The target is a DUF3006 domain-containing protein from Clostridium, possibly just one domain of it. The binding site centres on a strand running into a short helix and a proline-containing loop, beside a patch of isoleucines and asparagines.

Target sequence: MMQGVIDRIEENYAVIELEKGTMINLNLSIIPPEAREGDVIIIDENNNITIDKVETENRKKLIEELIKDLWEE

The starting binder was an antibody Fv: VH: DVQLQESGPGLVKPSQSLSLTCSVTGYSITKGILWSWIRQFPGNKLEWMGYIYYDGSIDFNPSLKSRFSITRDTSKNQFFLKLNSVTTEDTATYYCTRYPQGDSLFDFWGQGTSVTVSS VL: DIQLTQTTSSLSASLGDRVTISCRASQDVIIFVNWYQQKPDGTVKLLIYYTNNLHSGVPSRFTASGSGRDYSLAISNLEQEDIATYFCQQTMEVPLTFGGGTKLEIK

Computed backbone of the complex, before any changes:
């Protein structure tokens, strides 16, 4: 099982940040077409590739709360 | 259900352009799928040539760069290969294939069409 | 570019045998290896995707495994219809590349 965050999407590959900060390039065709920068992807124990929607949303909420706190000081 | 069929000339002269058509039935070429060309040389070596995305953009083998293009006609449910400036080294069997993005596999193949480049 | 090497170009085996076909990548491809069967008439079919996932309609006597750089396809209880050439293929990076093929014959 492997997890990574889509750091950026280039013309023909996606740059994925793995848990220890290692960056790998994956062919853009591997990435679900709905995927976006910041999405969390998982290669599960059956070698299926999916977007972890729960973790993606959790990361988005954390960023939104951080930005909100900066303005409310 | 899904069927792909290649068509085009079996013989092309050196320095000319090769044009092939892939006719698709049982599935719309505009739906979330990449459409691809793969060729097989004498001696069995397979080479991926490129694919066209559902939005019309392409990705291709850099070895073919300026010679190769893929286009499509969505009203006829067809996509096309054009290879310019052919040489005898382009003699091969050409396959069109379906390639689902997100799954990264060639799940349907045409029967292949033999192309000979000869004087 | 990622090169895939199938060191065995041809195999001969008997009906009912089990055979294993190997594929080695020039670099780590994580899990992104597929396997295809090409019949003598030129027809190509997907067998296995992403290391070990069996494509719909493929008999369960086909199995596969691997990780990193080393991958294999196993065929158990060989049947006459298994006469074909078998290709591995990496899908991790463009250009997509194939192994040189392993031709299986039944003696």
């Amino acid at each position: 099982m492997m997890q990574g965050v889509i750091d950026r999407i280039e013309e023909n590959y996606a740059v994925i940040e793995l848990e220890k900060g290692t960056m790998i390039n994956l062919n853009l065709s591997i990435i679900p077409p709905e995927a976006r920068e910041g999405d969390v992807i998982i290669i599960d124990e059956n070698n299926n590739i999916t977007i972890d929607k729960v973790e993606t949303e959790n990361r988005k909420k954390l960023i939104e709360e951080l930005i909100k706190d900066l303005w409310e000081e | 259900d899904v069927q792909l069929q290649e068509s085009g000339p079996g013989l092309v002269k050196p320095s000319q352009s090769l044009s092939l058509t892939c006719s698709v039935t049982g599935y719309s070429i505009t739906k979330g799928i990449l459409w691809s060309w793969i060729r097989q040389f004498p001696g069995n070596k397979l080479e991926w040539m490129g694919y066209i995305y559902y939005d019309g953009s392409i990705d291709f083998n850099p070895s073919l760069k300026s010679r190769f293009s893929i286009t499509r006609d969505t009203s006829k449910n067809q996509f096309f290969l054009k290879l310019n400036s052919v040489t005898t080294e382009d003699t091969a069997t050409y396959y069109c294939t379906r390639y689902p993005q997100g799954d990264s596999l060639f799940d349907f193949w045409g029967q292949g069409t033999s192309v000979t480049v000869s004087s | 570019d990622i090169q895939l090497t199938q060191t065995t170009s041809s195999l001969s085996a008997s009906l009912g045998d089990r055979v294993t076909i190997s594929c080695r990548a020039s670099q780590d491809v994580i899990i992104f290896v597929n396997w295809y069967q090409q019949k003598p008439d030129g027809t190509v079919k997907l067998l296995i995707y992403y290391t070990n996932n069996l494509h719909s309609g493929v008999p369960s006597r086909f199995t596969a495994s691997g990780s990193g750089r080393d991958y294999s396809l196993a065929i158990s209880n060989l049947e006459q219809e298994d006469i074909a050439t078998y290709f591995c293929q990496q899908t991790m990076e463009v250009p997509l590349t194939f192994g040189g093929g392993t031709k299986l014959e039944i003696k």

Residues are numbered sequentially along each chain, not by an antibody scheme. All structures and effects on binding here are computed estimates, and none was measured.

At the start, the heavy chain met the target mainly around N27, S29 and P33, while the light chain covered L26, I30, I43, N47 and I49. Each design was built on the baseline, the best sequence so far, and compared with it.

The heavy-chain Q101->R variant's predicted affinity for the target decreased. In CDR-H3, the glutamine had hydrogen-bonded to the backbone of target L28 and packed against S29 and P33. The longer, charged arginine left the complex without a reliable model, so the baseline stood.

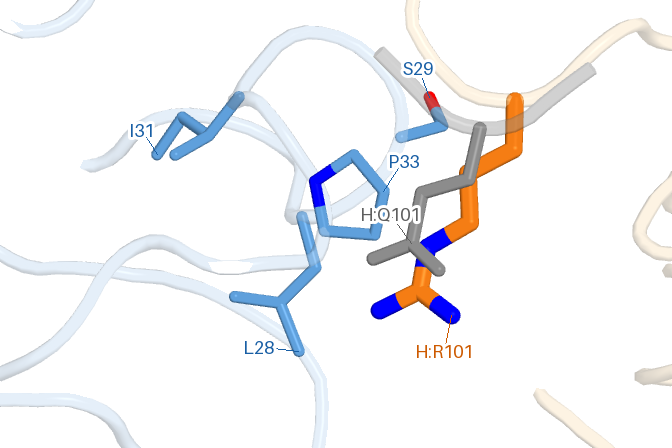
Heavy-chain Q101->R near target L28, S29 and P33, with the old side chain gray, the new one orange and target residues blue. Each close-up shows one of several predicted models, with close polar atoms joined by dashes; the discussion ignores those that don't recur across predictions.

The heavy-chain G32->D/Q101->R/L105->P variant was predicted to gain affinity and became the baseline. In CDR-H1, the new aspartate rested on target P33, where glycine had made no steady contact. The arginine also lay against P33 and hydrogen-bonded to the backbones of target L28 and I31, plausibly because its guanidinium can serve several carbonyls.

Heavy-chain position 105, in CDR-H3, made no steady contact before or after. Nearby, heavy-chain S104 lost its hydrogen bonds to target S29 and I30, while heavy-chain L34 and Y51 settled against S29. Arginine alone had been unfavorable, so the gain apparently needed one or both companion mutations.

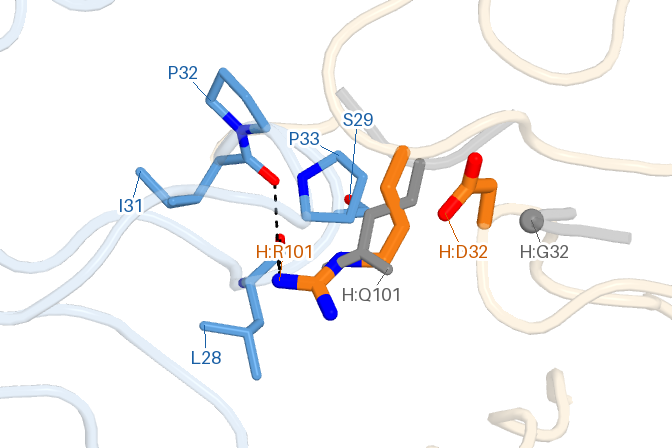
Heavy-chain Q101->R and G32->D beside target L28, S29, I31 and P33.

The sequence containing heavy-chain D32->G/R101->Q was predicted to bind far more loosely. These reversions removed the aspartate and arginine that met target P33, and no dependable pose emerged. Only the proline remained from the previous design, so it seemed insufficient alone.

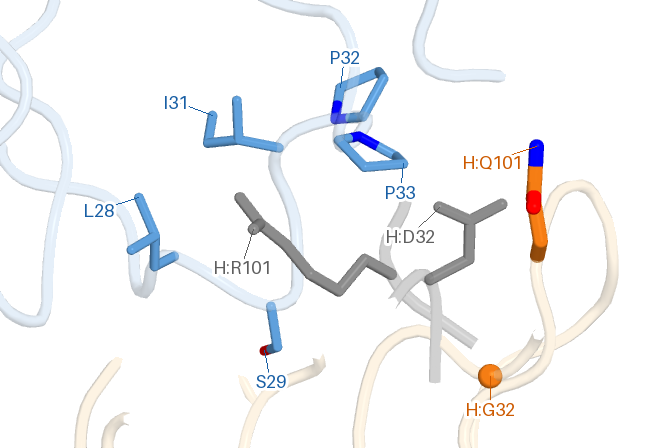
Heavy-chain R101->Q and D32->G overlaid on the baseline pose, near target L28, I31 and P33.

With heavy-chain Y51->T and light-chain Y50->K/T51->R, predicted affinity was roughly maintained. In CDR-H2, threonine gave up the tyrosine's contacts with target N27 and S29. In CDR-L2, lysine kept the backbone hydrogen bond to target N47 and added another, but lost the packing on I49. Arginine hydrogen-bonded to N47, which threonine had only grazed. Gains and losses may have cancelled, and the baseline was kept.

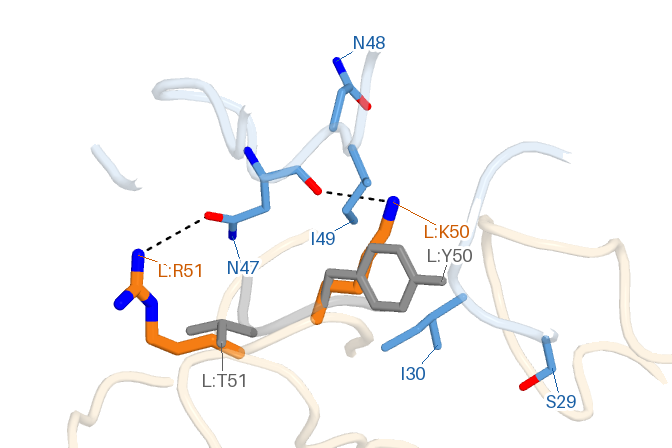
Light-chain Y50->K and T51->R near target N47, N48 and I49.

The heavy-chain D32->S/L34->T variant lost much of its predicted affinity. These CDR-H1 residues had packed on target P33 and S29, respectively. Smaller replacements may have fallen short of that surface, though their placement was uncertain.

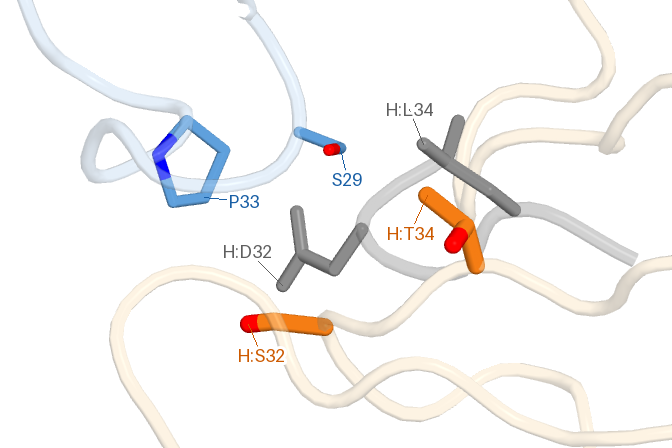
Heavy-chain D32->S and L34->T with target S29 and P33.

The sequence containing heavy-chain D59->G and light-chain F32->L was expected to bind much more loosely. The CDR-H2 aspartate had touched target N12, and the CDR-L1 phenylalanine had nestled among target L26, I30, I43 and I49. Leucine probably fills that hydrophobic patch less fully, but the pose was unresolved and neither mutation was tested alone.

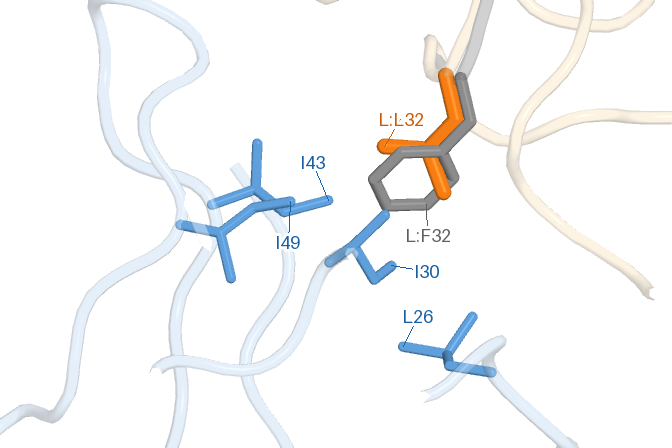
Light-chain F32->L among target L26, I30, I43 and I49.

The heavy-chain G102->L variant's predicted affinity fell sharply. This CDR-H3 glycine had formed a backbone-to-backbone hydrogen bond with target S29, and leucine gave no convincing complex. Such a close approach may leave no room for a bulky side chain.

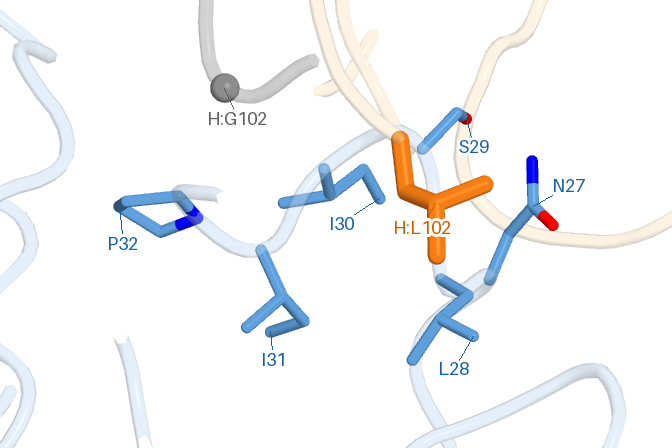
Heavy-chain G102->L overlaid on the baseline pose, near target N27 through P32.

The variant with heavy-chain D32->Y/Y99->F and light-chain I31->F lost a great deal of computed affinity. Phenylalanine in CDR-H3 lacked the hydroxyl that presumably hydrogen-bonded to target S29. The other mutations put large rings where aspartate had met target P33 and, in CDR-L1, isoleucine had met I43 and N47. Without a trustworthy structure, crowding and the missing bond both remained possible causes.

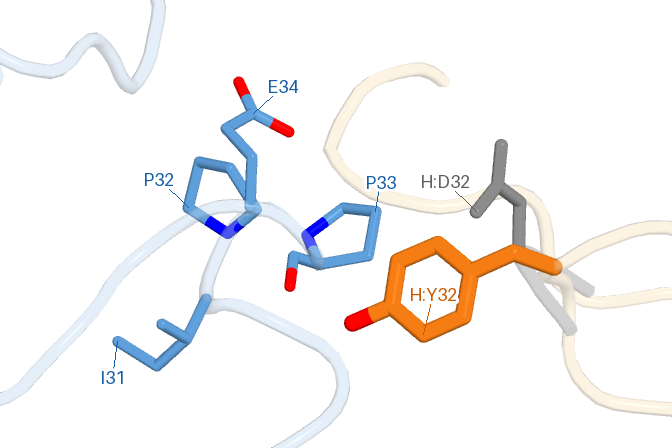
Heavy-chain D32->Y overlaid on the baseline pose, near target P32, P33 and E34.

The sequence containing heavy-chain R101->F was predicted to bind far more loosely, with no well-defined pose. A ring can pack against a proline such as target P33, but it cannot replace arginine's hydrogen bonds to the L28 and I31 backbones.

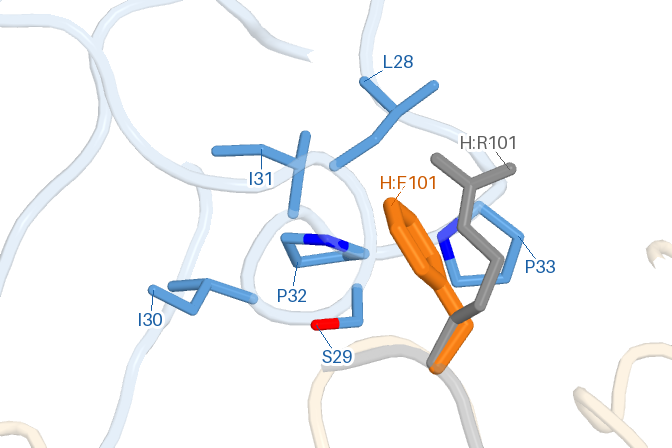
Heavy-chain R101->F overlaid on the baseline pose, near target L28, I31 and P33.

The heavy-chain L34->A variant's predicted affinity dropped steeply, and its binding mode became unclear. Leucine had packed on target S29. This single mutation suggested that its bulk mattered, either at that contact or in supporting the neighboring loops.

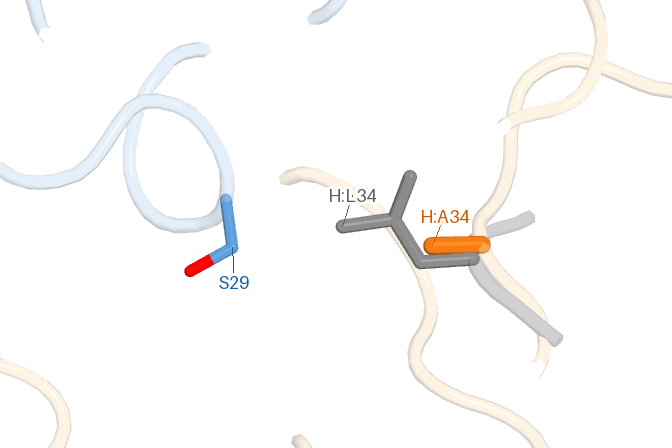
Heavy-chain L34->A overlaid on the baseline pose, beside target S29.

The heavy-chain K31->S/Y99->L/R101->Q variant suffered a large predicted loss of affinity and could not be placed reliably. The CDR-H1 lysine had made no steady contact. The tyrosine had hydrogen-bonded to target S29 and the arginine to L28 and I31, making those two mutations the likelier causes.

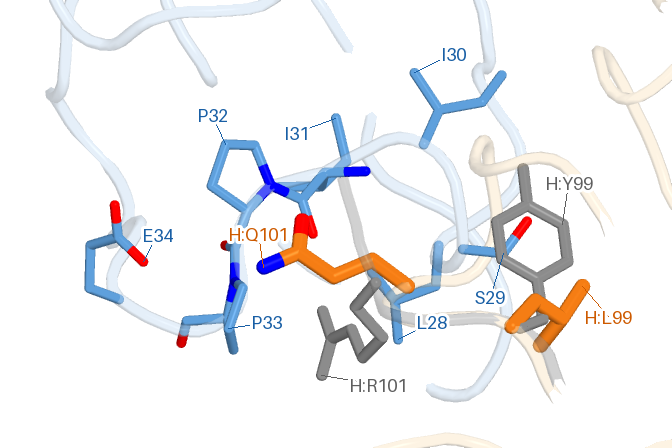
Heavy-chain R101->Q and Y99->L overlaid on the baseline pose, near target L28, S29, I31 and P33.

The sequence containing heavy-chain K31->S alone was predicted to bind more tightly and became the baseline. Neither lysine nor serine steadily touched the target, so contacts did not explain the gain. It did support attributing the previous loss to the CDR-H3 mutations.

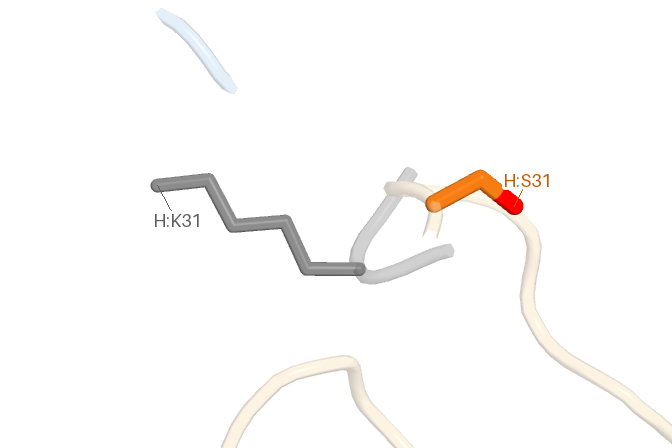
Heavy-chain K31->S, with no target residue close enough to draw.

The light-chain T91->S/M92->L variant's predicted affinity increased, and it was carried forward. In CDR-L3, the baseline's threonine had hydrogen-bonded to target S29 and packed on I30, whereas serine only brushed them and N27. Leucine retained methionine's backbone-to-backbone hydrogen bond with target N27, and heavy-chain D59 lost contact with N12. Contacts thus thinned, leaving the improvement unexplained.

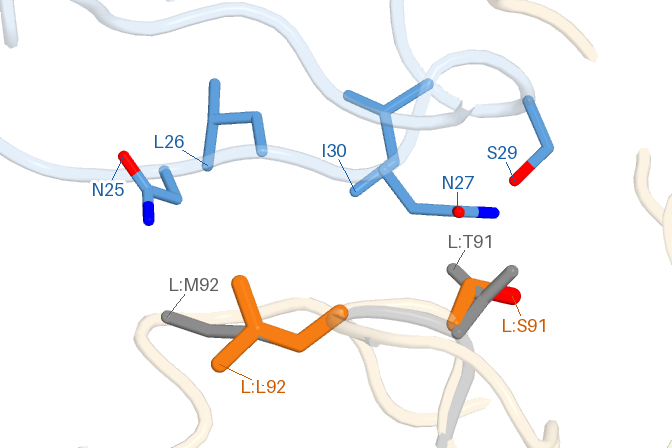
Light-chain M92->L and T91->S near target L26, N27, S29 and I30.

The heavy-chain R101->V variant lost much of its predicted affinity. Valine still packed on target P33 and also touched S29, but the hydrogen bonds to the L28 and I31 backbones disappeared. As with phenylalanine, a nonpolar side chain seemed a poor substitute.

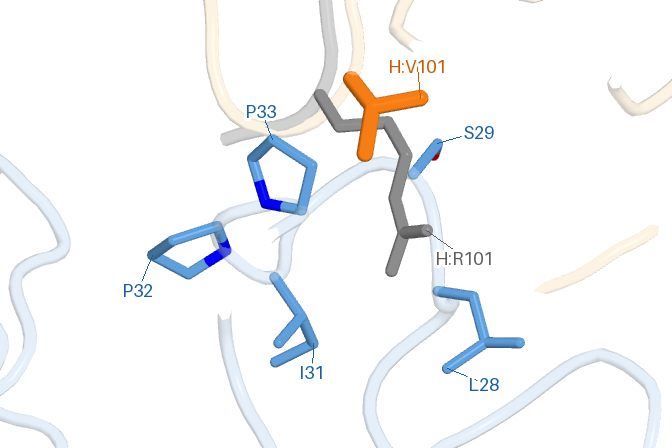
Heavy-chain R101->V near target L28, S29, I31 and P33.

The sequence containing heavy-chain Y99->W and light-chain N52->R was modelled as binding far more loosely. Tryptophan packed on target S29 and I30 but lost tyrosine's hydrogen bond to S29. In CDR-L2, arginine traded asparagine's bond to target N47 for one to the E45 backbone. Light-chain F32 also slipped off target I43. Either larger side chain may have disturbed the fit.

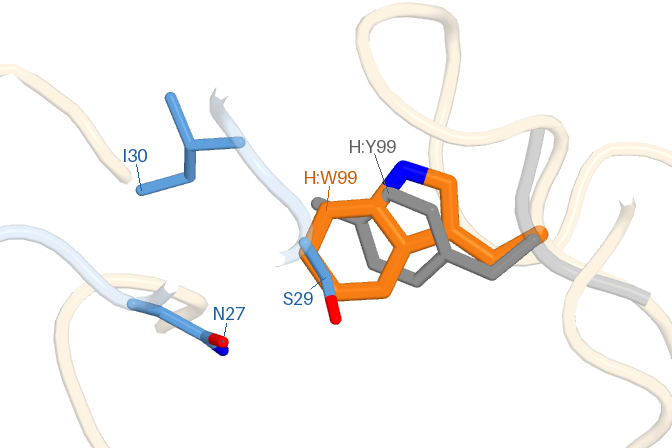
Heavy-chain Y99->W near target N27, S29 and I30.

The light-chain I31->L/E93->S/L96->F variant's predicted affinity decreased greatly. Isoleucine had packed on target I43 and N47, while the two CDR-L3 residues had only skimmed N27. Altered branching or a bulkier ring might have spoiled the packing, but the model was too uncertain to tell.

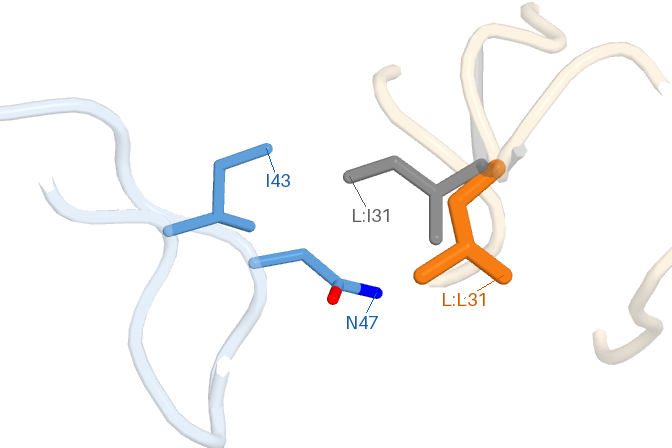
Light-chain I31->L overlaid on the baseline pose, beside target I43 and N47.

The variant with heavy-chain D32->N/L34->Y and light-chain T51->S lost affinity heavily in the prediction, yielding no credible pose. Asparagine removed the charge beside target P33, tyrosine added bulk against S29, and serine trimmed a residue that scarcely reached N47. Their effects could not be separated.

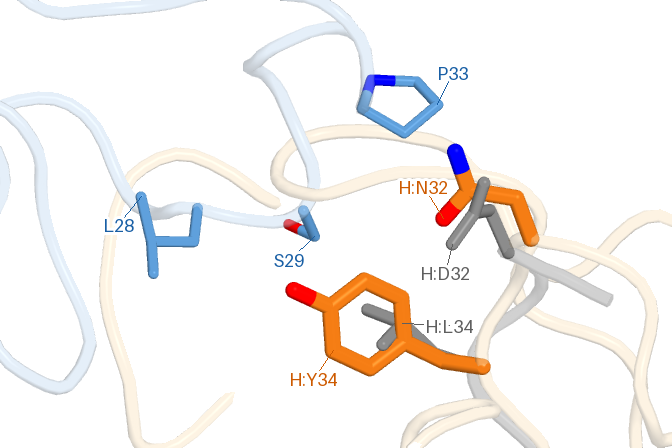
Heavy-chain D32->N and L34->Y overlaid on the baseline pose, near target L28, S29 and P33.

The best design overall carried heavy-chain K31->S/G32->D/Q101->R/L105->P and light-chain T91->S/M92->L. It had a confidently modelled interface and was predicted to bind far better than the starting antibody.

Final sequence: VH: DVQLQESGPGLVKPSQSLSLTCSVTGYSITSDILWSWIRQFPGNKLEWMGYIYYDGSIDFNPSLKSRFSITRDTSKNQFFLKLNSVTTEDTATYYCTRYPRGDSPFDFWGQGTSVTVSS VL: DIQLTQTTSSLSASLGDRVTISCRASQDVIIFVNWYQQKPDGTVKLLIYYTNNLHSGVPSRFTASGSGRDYSLAISNLEQEDIATYFCQQSLEVPLTFGGGTKLEIK

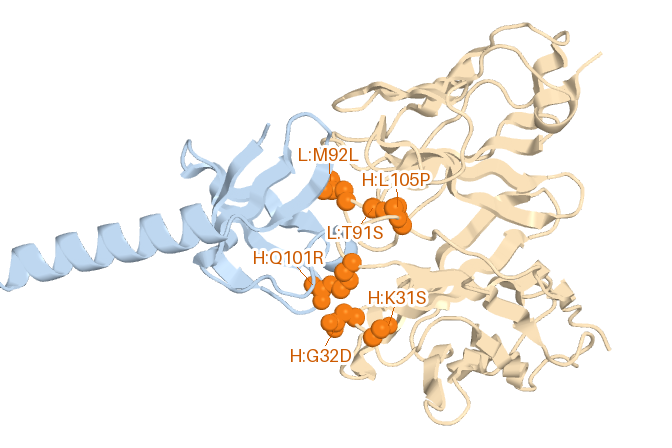
The whole final complex, with the target pale blue, the binder pale orange and side chains that differ from the start as orange spheres.

For this target, the predictions favor a close, hydrogen-bonded fit along its N27 to P33 stretch. The clearest heavy-chain preferences are glycine at 102 and leucine at 34 against target S29, and arginine at 101 to bond with the L28 and I31 backbones. That arginine was favorable in the company of heavy-chain D32 and P105. Heavy-chain S31 is also preferred, despite making no steady contact.

Evidence from combined mutations more tentatively favors heavy-chain Y99 for its bond to target S29, light-chain F32 and I31 on the hydrophobic patch around target I43, and polar CDR-L2 residues such as N52 beside target N47. The light-chain S91 and L92 pair is favored too, with L92 bonding to target N27 through its backbone.

The predictions argue against nonpolar residues at heavy-chain 101, bulk at 102 and shrinking L34 to alanine. They also discourage replacing heavy-chain D32 or Y99, although those substitutions were never isolated.